The target is a CYTH domain-containing protein from Peptoniphilus, or possibly a single domain of it.

Target sequence: MEREIELKILNLDLKELENKLIELGAQYLGEEHQENIRINSTGHKIYKKVGYLRIRVSQKDGKKINYLTFKENLSDINVRDNIEHTITFDDVEELKNIFKLLGYDKFYYGKNIGENISIKILKLI

The site centres on two strands, one near each end of the target chain, and a neighbouring helix. The binder is an 86-residue minibinder.

Starting sequence: MKKITLRLADEDNDDDANLRNLSFVIRILREQIEQYGGINSGFLLKLLEIFEEEREKVRRRRRRRRRRRRDDDEDLRFLRIPITLQ

Predicted structure:
């Protein structure tokens, strides 16, 4: 049975961690550029304790994928897991227009640059 | 055969989120070491050590950042680390 876990670490400097993983034998899969647009509203504000709404434009290996995510924060529940709802879509500007018409017209922009490093744990020698 | 994908919550620029994700992966790795006994235990132990060291670095940085909150104009770096457990 094969399982996949994804660990994502955001920091100002991750070079030492990257080097240690490569030395252990992790496979470098390439660079990824992310443009993030967090979306909110004045009249129907999404508070941090509830969650957040985000468009992410991801570019890697010459390929561009747009993600729309709502992340639920379930901190008021005995189970501390966060739930993410994610779809892909084609048109960033039109999606922003749809949110604007719904009253979600506060856009906060950010950029991340990162790397994908794969680790496979094999049972067989 | 079966592929089970465990999804960690996608985290914003938050040291608390980094610590939760690292702690989750550390726990999973400890469980794998217990299940496999001696097979790949050297590799898993080294990987565990790397993530435990990183978790401690994040704890130290979180303490510094709480005392000094500043402008977030700098682009953050990230590592995306898919881990395949066979």
């Amino acid at each position: 049975m094969e399982r996949e876990i994804e660990l994502k670490i955001l920091n100002l400097d991750l070079k030492e961690l990257e080097n240690k993983l490569i030395e252990l034998g992790a496979q470098y899969l390439g660079e990824e550029h992310q443009e993030n647009i967090r979306i909110n509203s004045t009249g129907h504000k999404i508070y941090k304790k509830v969650g957040y709404l985000r468009i992410r434009v991801s570019q890697k290996d010459g390929k561009k994928i747009n993600y729309l995510t709502f992340k639920e924060n379930l901190s008021d529940i005995n189970v501390r897991d966060n739930i993410e709802h994610t779809i892909t879509f084609d048109d960033v500007e039109e999606l922003k227009n749809i949110f604007k018409l719904l009253g979600y017209d506060k856009f906060y922009y950010g950029k991340n640059i990162g790397e994908n490093i794969s680790i496979k744990i094999l049972k067989l020698i | 055969m079966k592929k089970i994908t465990l999804r960690l919550a996608d985290e914003d620029n938050d040291d608390d989120a980094n610590l939760r994700n690292l702690s989750f992966v550390i726990r999973i790795l400890r469980e794998q070491i217990e299940q496999y006994g001696g097979i790949n235990s050297g590799f898993l132990l080294k990987l565990l050590e790397i993530f435990e060291e990183e978790r401690e670095k994040v704890r130290r940085r979180r303490r510094r950042r709480r005392r000094r909150r500043r402008d977030d104009d700098e682009d953050l770096r990230f590592l995306r680390i898919p881990i395949t457990l066979q």

Initially, the binder's second strand pairs with target Arg3 to Asn11 on one side and target Ile113 to Ile121 on the other, while its helices cover nearby hydrophobic side chains. All structures and binding outcomes here are computed, and none has been checked by experiment. Each mutant is made from the reference, meaning the best design so far.

## Mutant 1: I81V

With I81V, the predicted affinity for the target falls. In the binder's second strand, Ile81 rests against target Leu7 and Ile119. Valine keeps the backbone hydrogen bond to Leu7 but no longer packs against it, suggesting that the missing methyl group fills useful space. Ile81 stays.

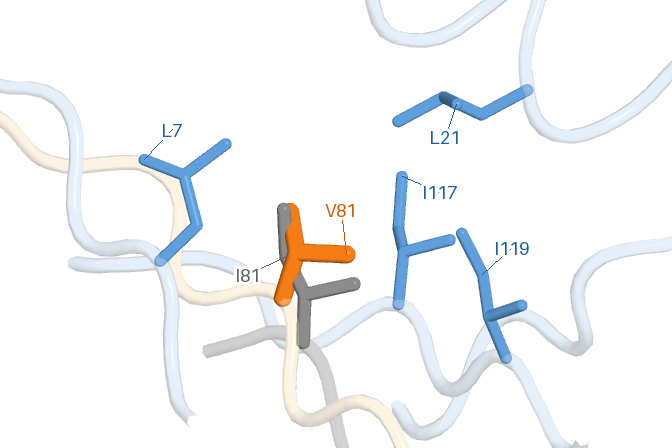
I81V, with the old side chain gray, the new one orange, and target Leu7, Leu21, Ile117 and Ile119 blue. Only one of the repeated predictions is pictured each time, with dashes for its possible hydrogen bonds; the text counts only contacts that most of the models share.

## Mutant 2: F51Y, K57R, F78Q

Against the reference, the F51Y, K57R, F78Q mutant ranks far lower for predicted binding and is dropped. In the binder's second helix, Phe51 contacts target Leu7 and Leu21, and Lys57 pairs with target Glu16. Second-strand Phe78 sits among target residues including Lys8, Gln34 and Asn112. The mutant cannot be placed reliably, so its contacts are unknown and no single substitution can be blamed.

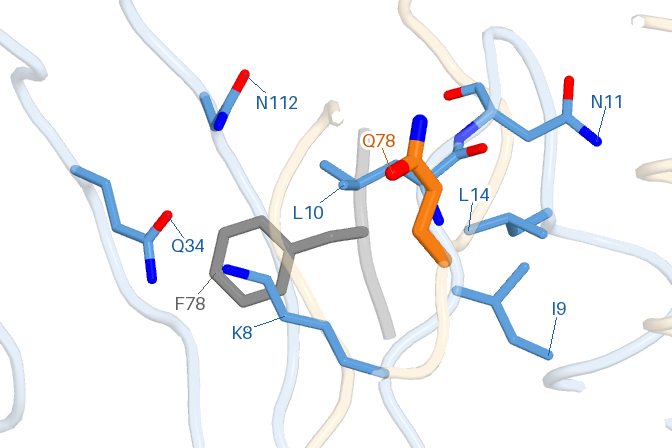
F78Q laid onto the reference pose, near target Lys8, Leu10, Gln34 and Asn112.

## Mutant 3: R61Q

Built from the reference, the R61Q mutant is predicted to be the stronger binder and replaces it. At this second-helix position, both arginine and glutamine hydrogen-bond to target Asn11, so the local contact does not explain the gain. Elsewhere, binder Leu8 adds backbone pairing with target Glu6.

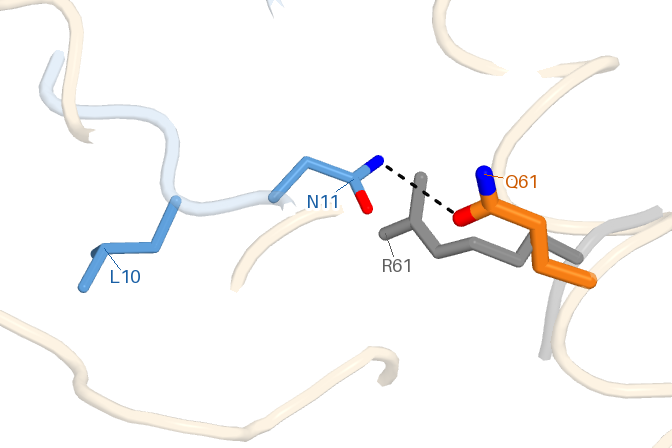
R61Q beside target Leu10 and Asn11.

## Mutant 4: F78R

Adding F78R is expected to make binding far weaker. Binder Phe78 lies against target Lys8, Glu32, Gln34 and Asn112 to Gly114, whereas the mutant yields no dependable pose. Arginine probably replaces the ring's packing poorly and brings positive charge near target Lys8. Phe78 stays.

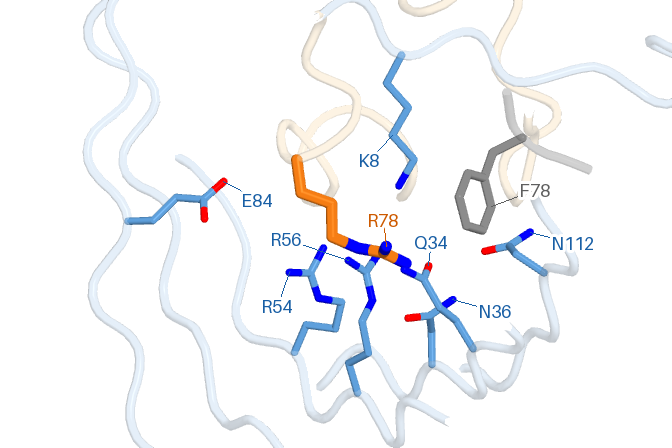
F78R laid onto the reference pose, near target Lys8, Gln34, Arg54 and Arg56.

## Mutant 5: I4E, I28T, P82K

With I4E, I28T and P82K, the modelled complex seems more tightly bound, and all three are carried forward. Binder Glu4 keeps the first strand's backbone pairing, and Thr28 in the first helix still touches target Ile5. Second-strand Lys82 adds a salt bridge to target Glu4 and a backbone hydrogen bond to target Ile117. Proline lacks the amide hydrogen needed for full strand pairing, making P82K a plausible contributor, though it is not tested alone.

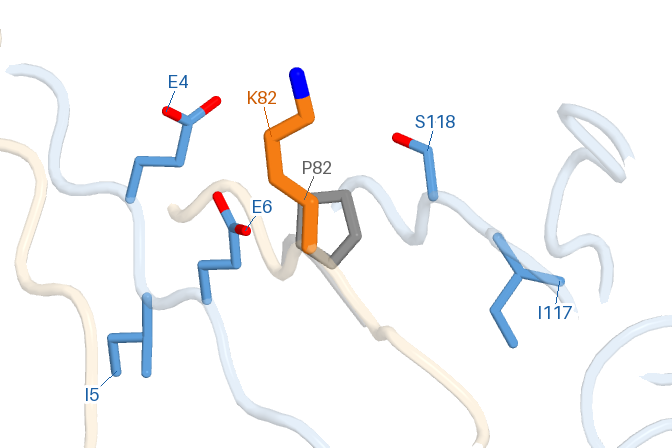
P82K with target Glu4, Glu6, Ile117 and Ser118.

## Mutant 6: Y36L, F43L, F78K

With Y36L, F43L and F78K, computed affinity falls steeply, and the reference stands. In the binder's helices, Leu36 loses tyrosine's contact with target Lys123, while Leu43 still reaches target Leu24. Binder Lys78 retains backbone pairing but sits near the like charges of target Lys8 and Arg56. Losing the ring is a likely cause, consistent with the earlier substitutions there.

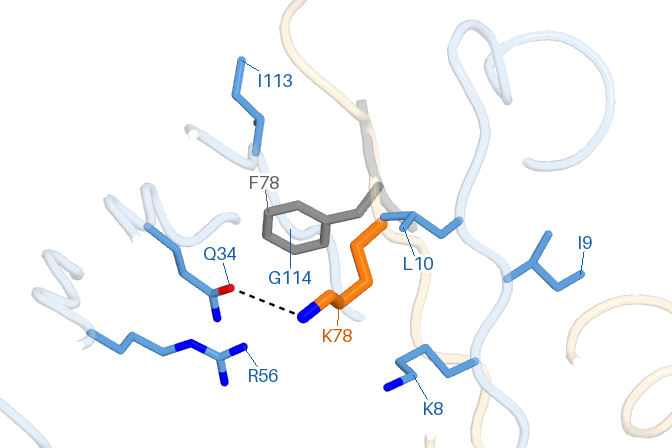
F78K among target Lys8, Leu10, Gln34 and Arg56.

## Mutant 7: I39R

The I39R mutant ranks about level with the reference for predicted binding and is not kept. Either side chain in this binder loop leans on target Leu124, perhaps because arginine's aliphatic stem can stand in for isoleucine.

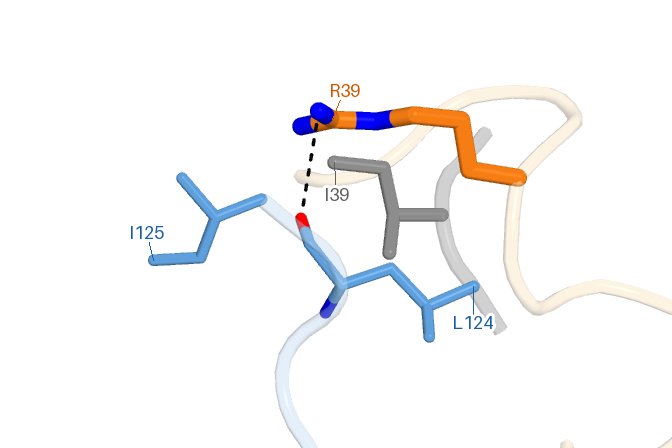
I39R beside target Leu124 and Ile125.

## Mutant 8: I50F, E54V, Q61N

The mutant carrying I50F, E54V and Q61N is the weaker binder in prediction and is set aside. Along the binder's second helix, Phe50 adds contact with target Leu17, Val54 loses glutamate's hydrogen bond to target Asn11, and Asn61 bonds to that residue's backbone. The lost polar contact or the bulkier ring may be costly, but the effects cannot be separated.

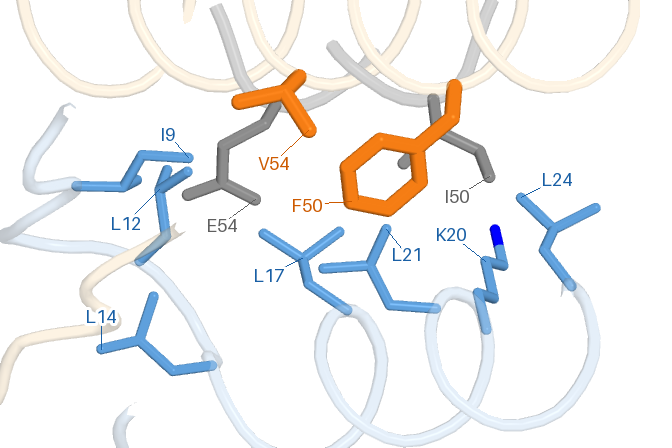
I50F and E54V with target Ile9, Leu17, Lys20 and Leu21.

## Mutant 9: E11D

Adding E11D should make little difference to predicted binding. Binder Glu11, in a loop, forms a salt bridge with target Arg38 and touches target Tyr52, while the shorter aspartate only grazes the surface. A new salt bridge from binder Asp12 to target Arg56 may compensate. Glu11 stays.

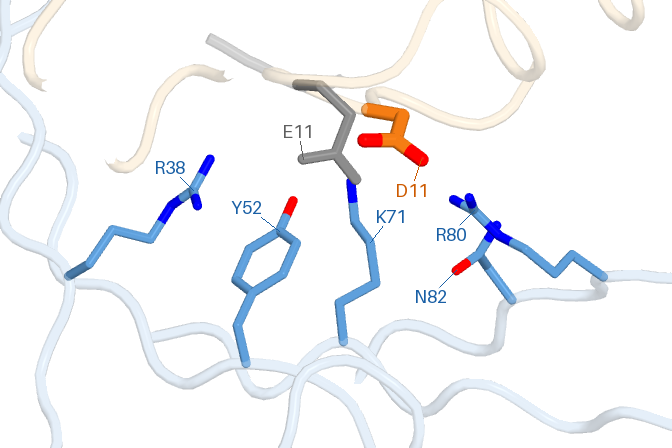
E11D near target Arg38, Tyr52 and Lys71.

## Mutant 10: I81Y

With I81Y, the modelled complex seems much more loosely bound. Tyrosine keeps isoleucine's contacts with target Leu7, Ile9 and Ile117 but loses Ile119, and binder Leu8 loses its pairing with target Glu6. Since valine also fares worse, this hydrophobic space appears to suit isoleucine's size and shape. The reference is unchanged.

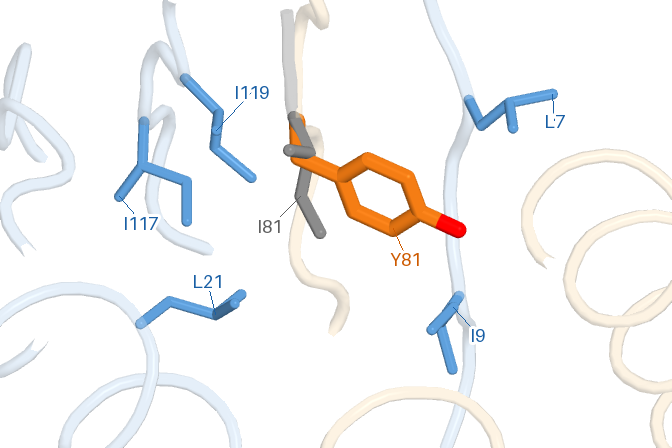
I81Y among target Leu7, Ile9, Ile117 and Ile119.

## Mutant 11: Y36L, N40G, V58A

With Y36L, N40G and V58A, predicted affinity stays about where it was, and none is kept. The binder gives up hydrogen bonds from Tyr36 to target Lys123 and from loop residue Asn40 to target Leu122, plus second-helix Val58's faint contact with target Leu10 and Asn11. These contacts appear dispensable, which also argues against Y36L driving the loss in mutant 6.

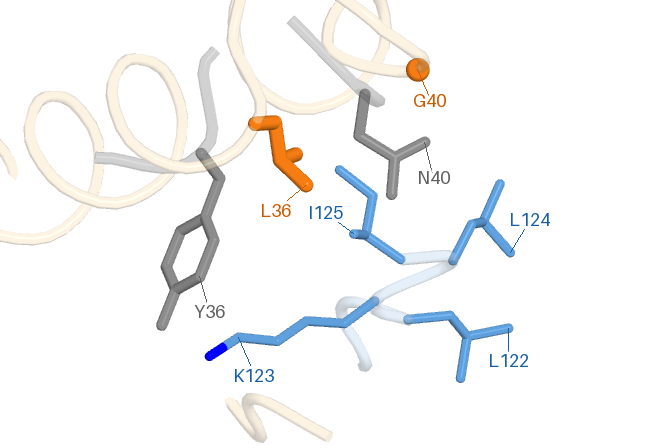
Y36L and N40G near target Leu122, Lys123 and Leu124.

## Mutant 12: N18L, Y36Q, N40Y

Compared with the reference, the N18L, Y36Q, N40Y mutant ranks higher for predicted binding and takes its place. In the binder's first helix, Leu18 trades a hydrogen bond to the backbone of target Leu10 for packing against target Ile9. Binder Gln36 only brushes the target, and Tyr40 makes no lasting contact. Binder Leu8 and Asp10 gain backbone pairing with target Lys8, although Asp10 loses salt bridges. Hydrophobic packing and longer strand pairing may explain the gain, which belongs to the set as a whole.

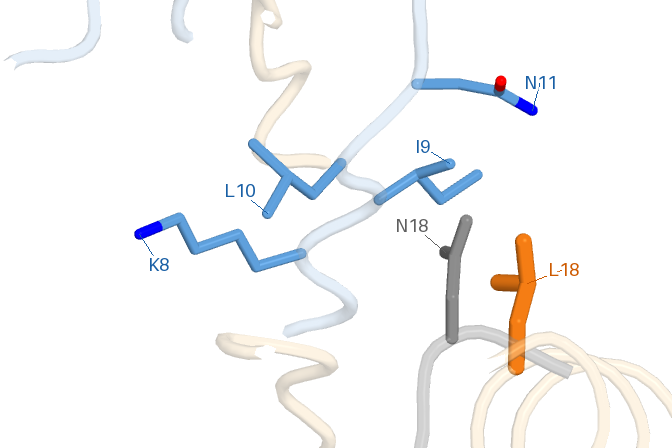
N18L beside target Lys8, Ile9, Leu10 and Asn11.

## Mutant 13: E11L, L18F, L22V

Built from the new reference, the E11L, L18F, L22V mutant is predicted to be much the weaker binder and is discarded. Binder Glu11 now forms salt bridges with target Lys8, Arg54 and Arg56, which leucine cannot make. In the first helix, Phe18 still meets target Ile9, and position 22 remains in marginal contact. Removing the acid is a reasonable suspect, though the helix changes may also matter.

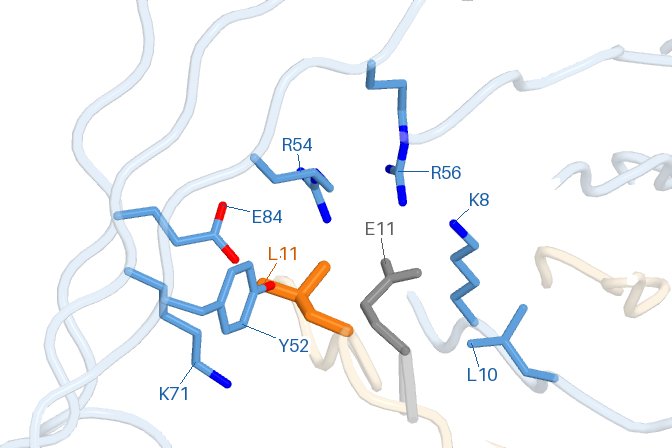
E11L near target Lys8, Arg54 and Arg56.

## Mutant 14: E4Q, L76A, L79I

Adding E4Q, L76A and L79I is expected to weaken binding, so the reference stands. Binder Gln4 keeps glutamate's contacts. In the loop before the second strand, Ala76 gains backbone bonds but loses packing against target Asn11 and Leu12. Within that strand, Ile79 no longer reaches target Glu115. Reduced packing at either position could account for the decline.

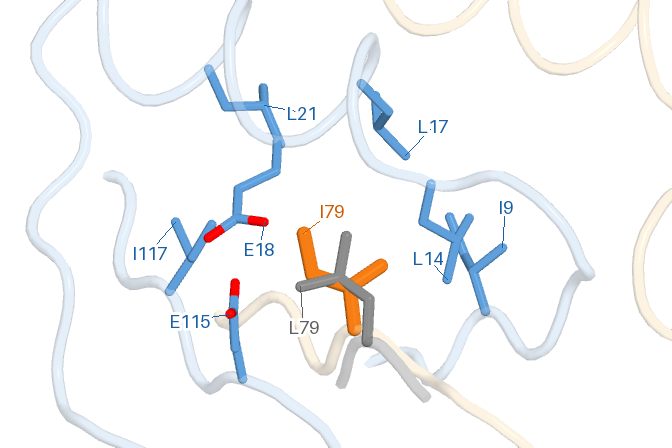
L79I among target Leu14, Leu17, Glu18, Glu115 and Ile117.

## Mutant 15: L79A

With L79A, the computed complex seems more loosely bound. Binder Leu79 reaches Leu14, Leu17, Glu18, Glu115 and Ile117 of the target. Alanine keeps the backbone bond to target Ile9 but packs only against Glu18, probably leaving a hydrophobic pocket unfilled. Leu79 stays.

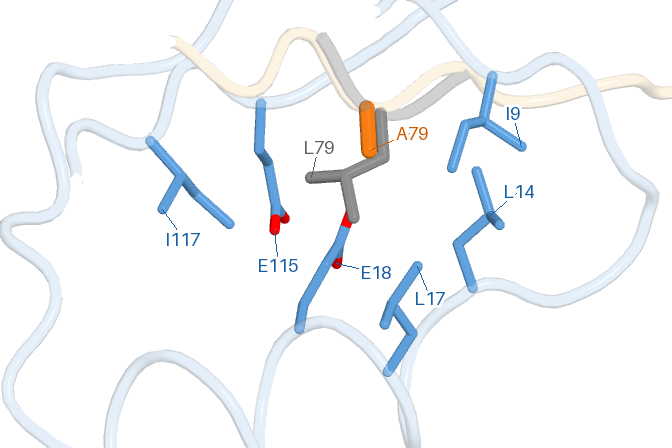
L79A with target Leu14, Leu17, Glu18 and Ile117.

## Mutant 16: I83A

With I83A, predicted affinity drops sharply. Alanine preserves the second strand's backbone bond to target Ile5 but loses contact with target Ile121. Binder Phe24 and Thr28 also lose target Ile5, and binder Leu47 loses target Ile119, suggesting that Ile83 helps seat both helices. It is retained.

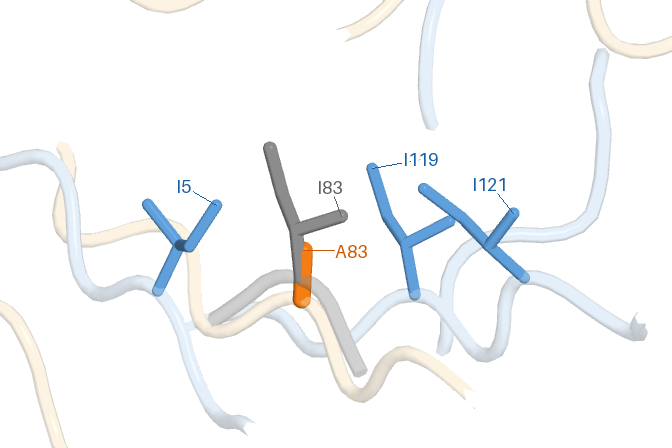
I83A with target Ile5, Ile119 and Ile121.

## Mutant 17: D10Q, R80Q, L85F

The D10Q, R80Q, L85F mutant ranks roughly equal to the reference for predicted binding and is not adopted. In the binder's second strand, Gln80 loses salt bridges to target Glu6 and Glu32 but keeps its backbone pairing, while Phe85 adds contact with target Ile5. First-strand Gln10 adds a hydrogen bond to target Leu10. These changes may be small or may cancel.

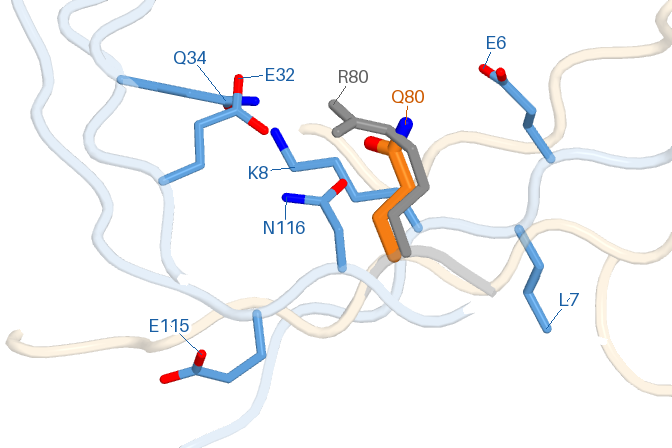
R80Q near target Glu6, Lys8, Glu32 and Asn116.

## Mutant 18: R80A

The R80A mutant is predicted to be neither appreciably stronger nor weaker than the reference, which stays. Alanine keeps the backbone bonds to target Glu115 and Ile117 and, like glutamine, forfeits the salt bridges. Arginine also lies near target Lys8 and Arg56, so repulsion may offset its attraction to the acids.

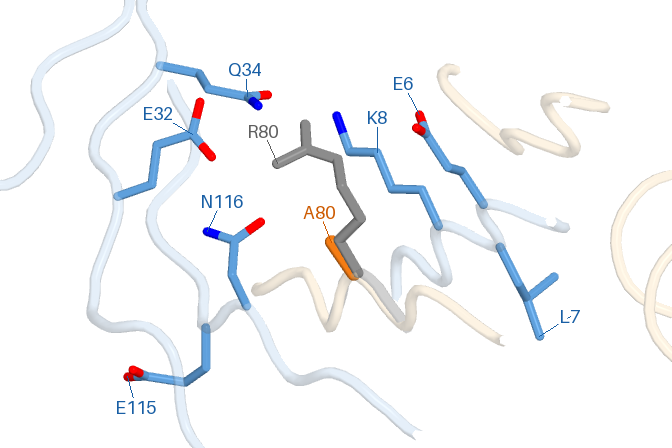
R80A near target Glu6, Lys8, Glu32 and Asn116.

## The resulting design and what the target favors

The best design overall is mutant 12, which carries I4E, N18L, I28T, Y36Q, N40Y, R61Q and P82K. Its predicted binding is far better than that of the start, and its interface is modelled with confidence.

Final sequence: MKKETLRLADEDNDDDALLRNLSFVIRTLREQIEQQGGIYSGFLLKLLEIFEEEREKVRRQRRRRRRRRRDDDEDLRFLRIKITLQ

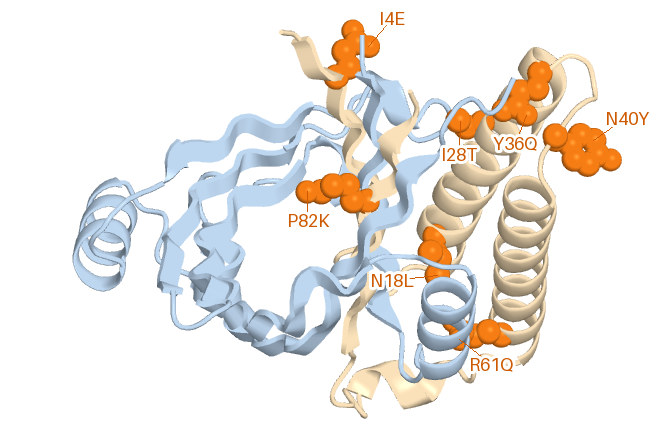
The final complex, with the target pale blue, the binder pale orange and side chains that differ from the start as orange spheres.

The predictions favor a binder strand paired with both target strands and anchored by well-fitted hydrophobic side chains: an aromatic ring at Phe78, leucine at 79, and isoleucines at 81 and 83. Single substitutions support each of these, as well as glutamine over arginine at binder position 61.

Grouped substitutions give less certain support to a residue capable of full backbone pairing at binder position 82, leucine at 18, an acid at 11 facing the target's basic patch, and extended pairing by the first strand. Binder positions 36, 39, 40 and 80 appear tolerant, even where the side chain makes hydrogen bonds or salt bridges.

The changes to avoid, by these predictions, are a polar or positive replacement for Phe78, smaller side chains at 79, 81 or 83, and a bulky tyrosine at 81. Intact backbone pairing does not appear to make up for lost packing at these positions.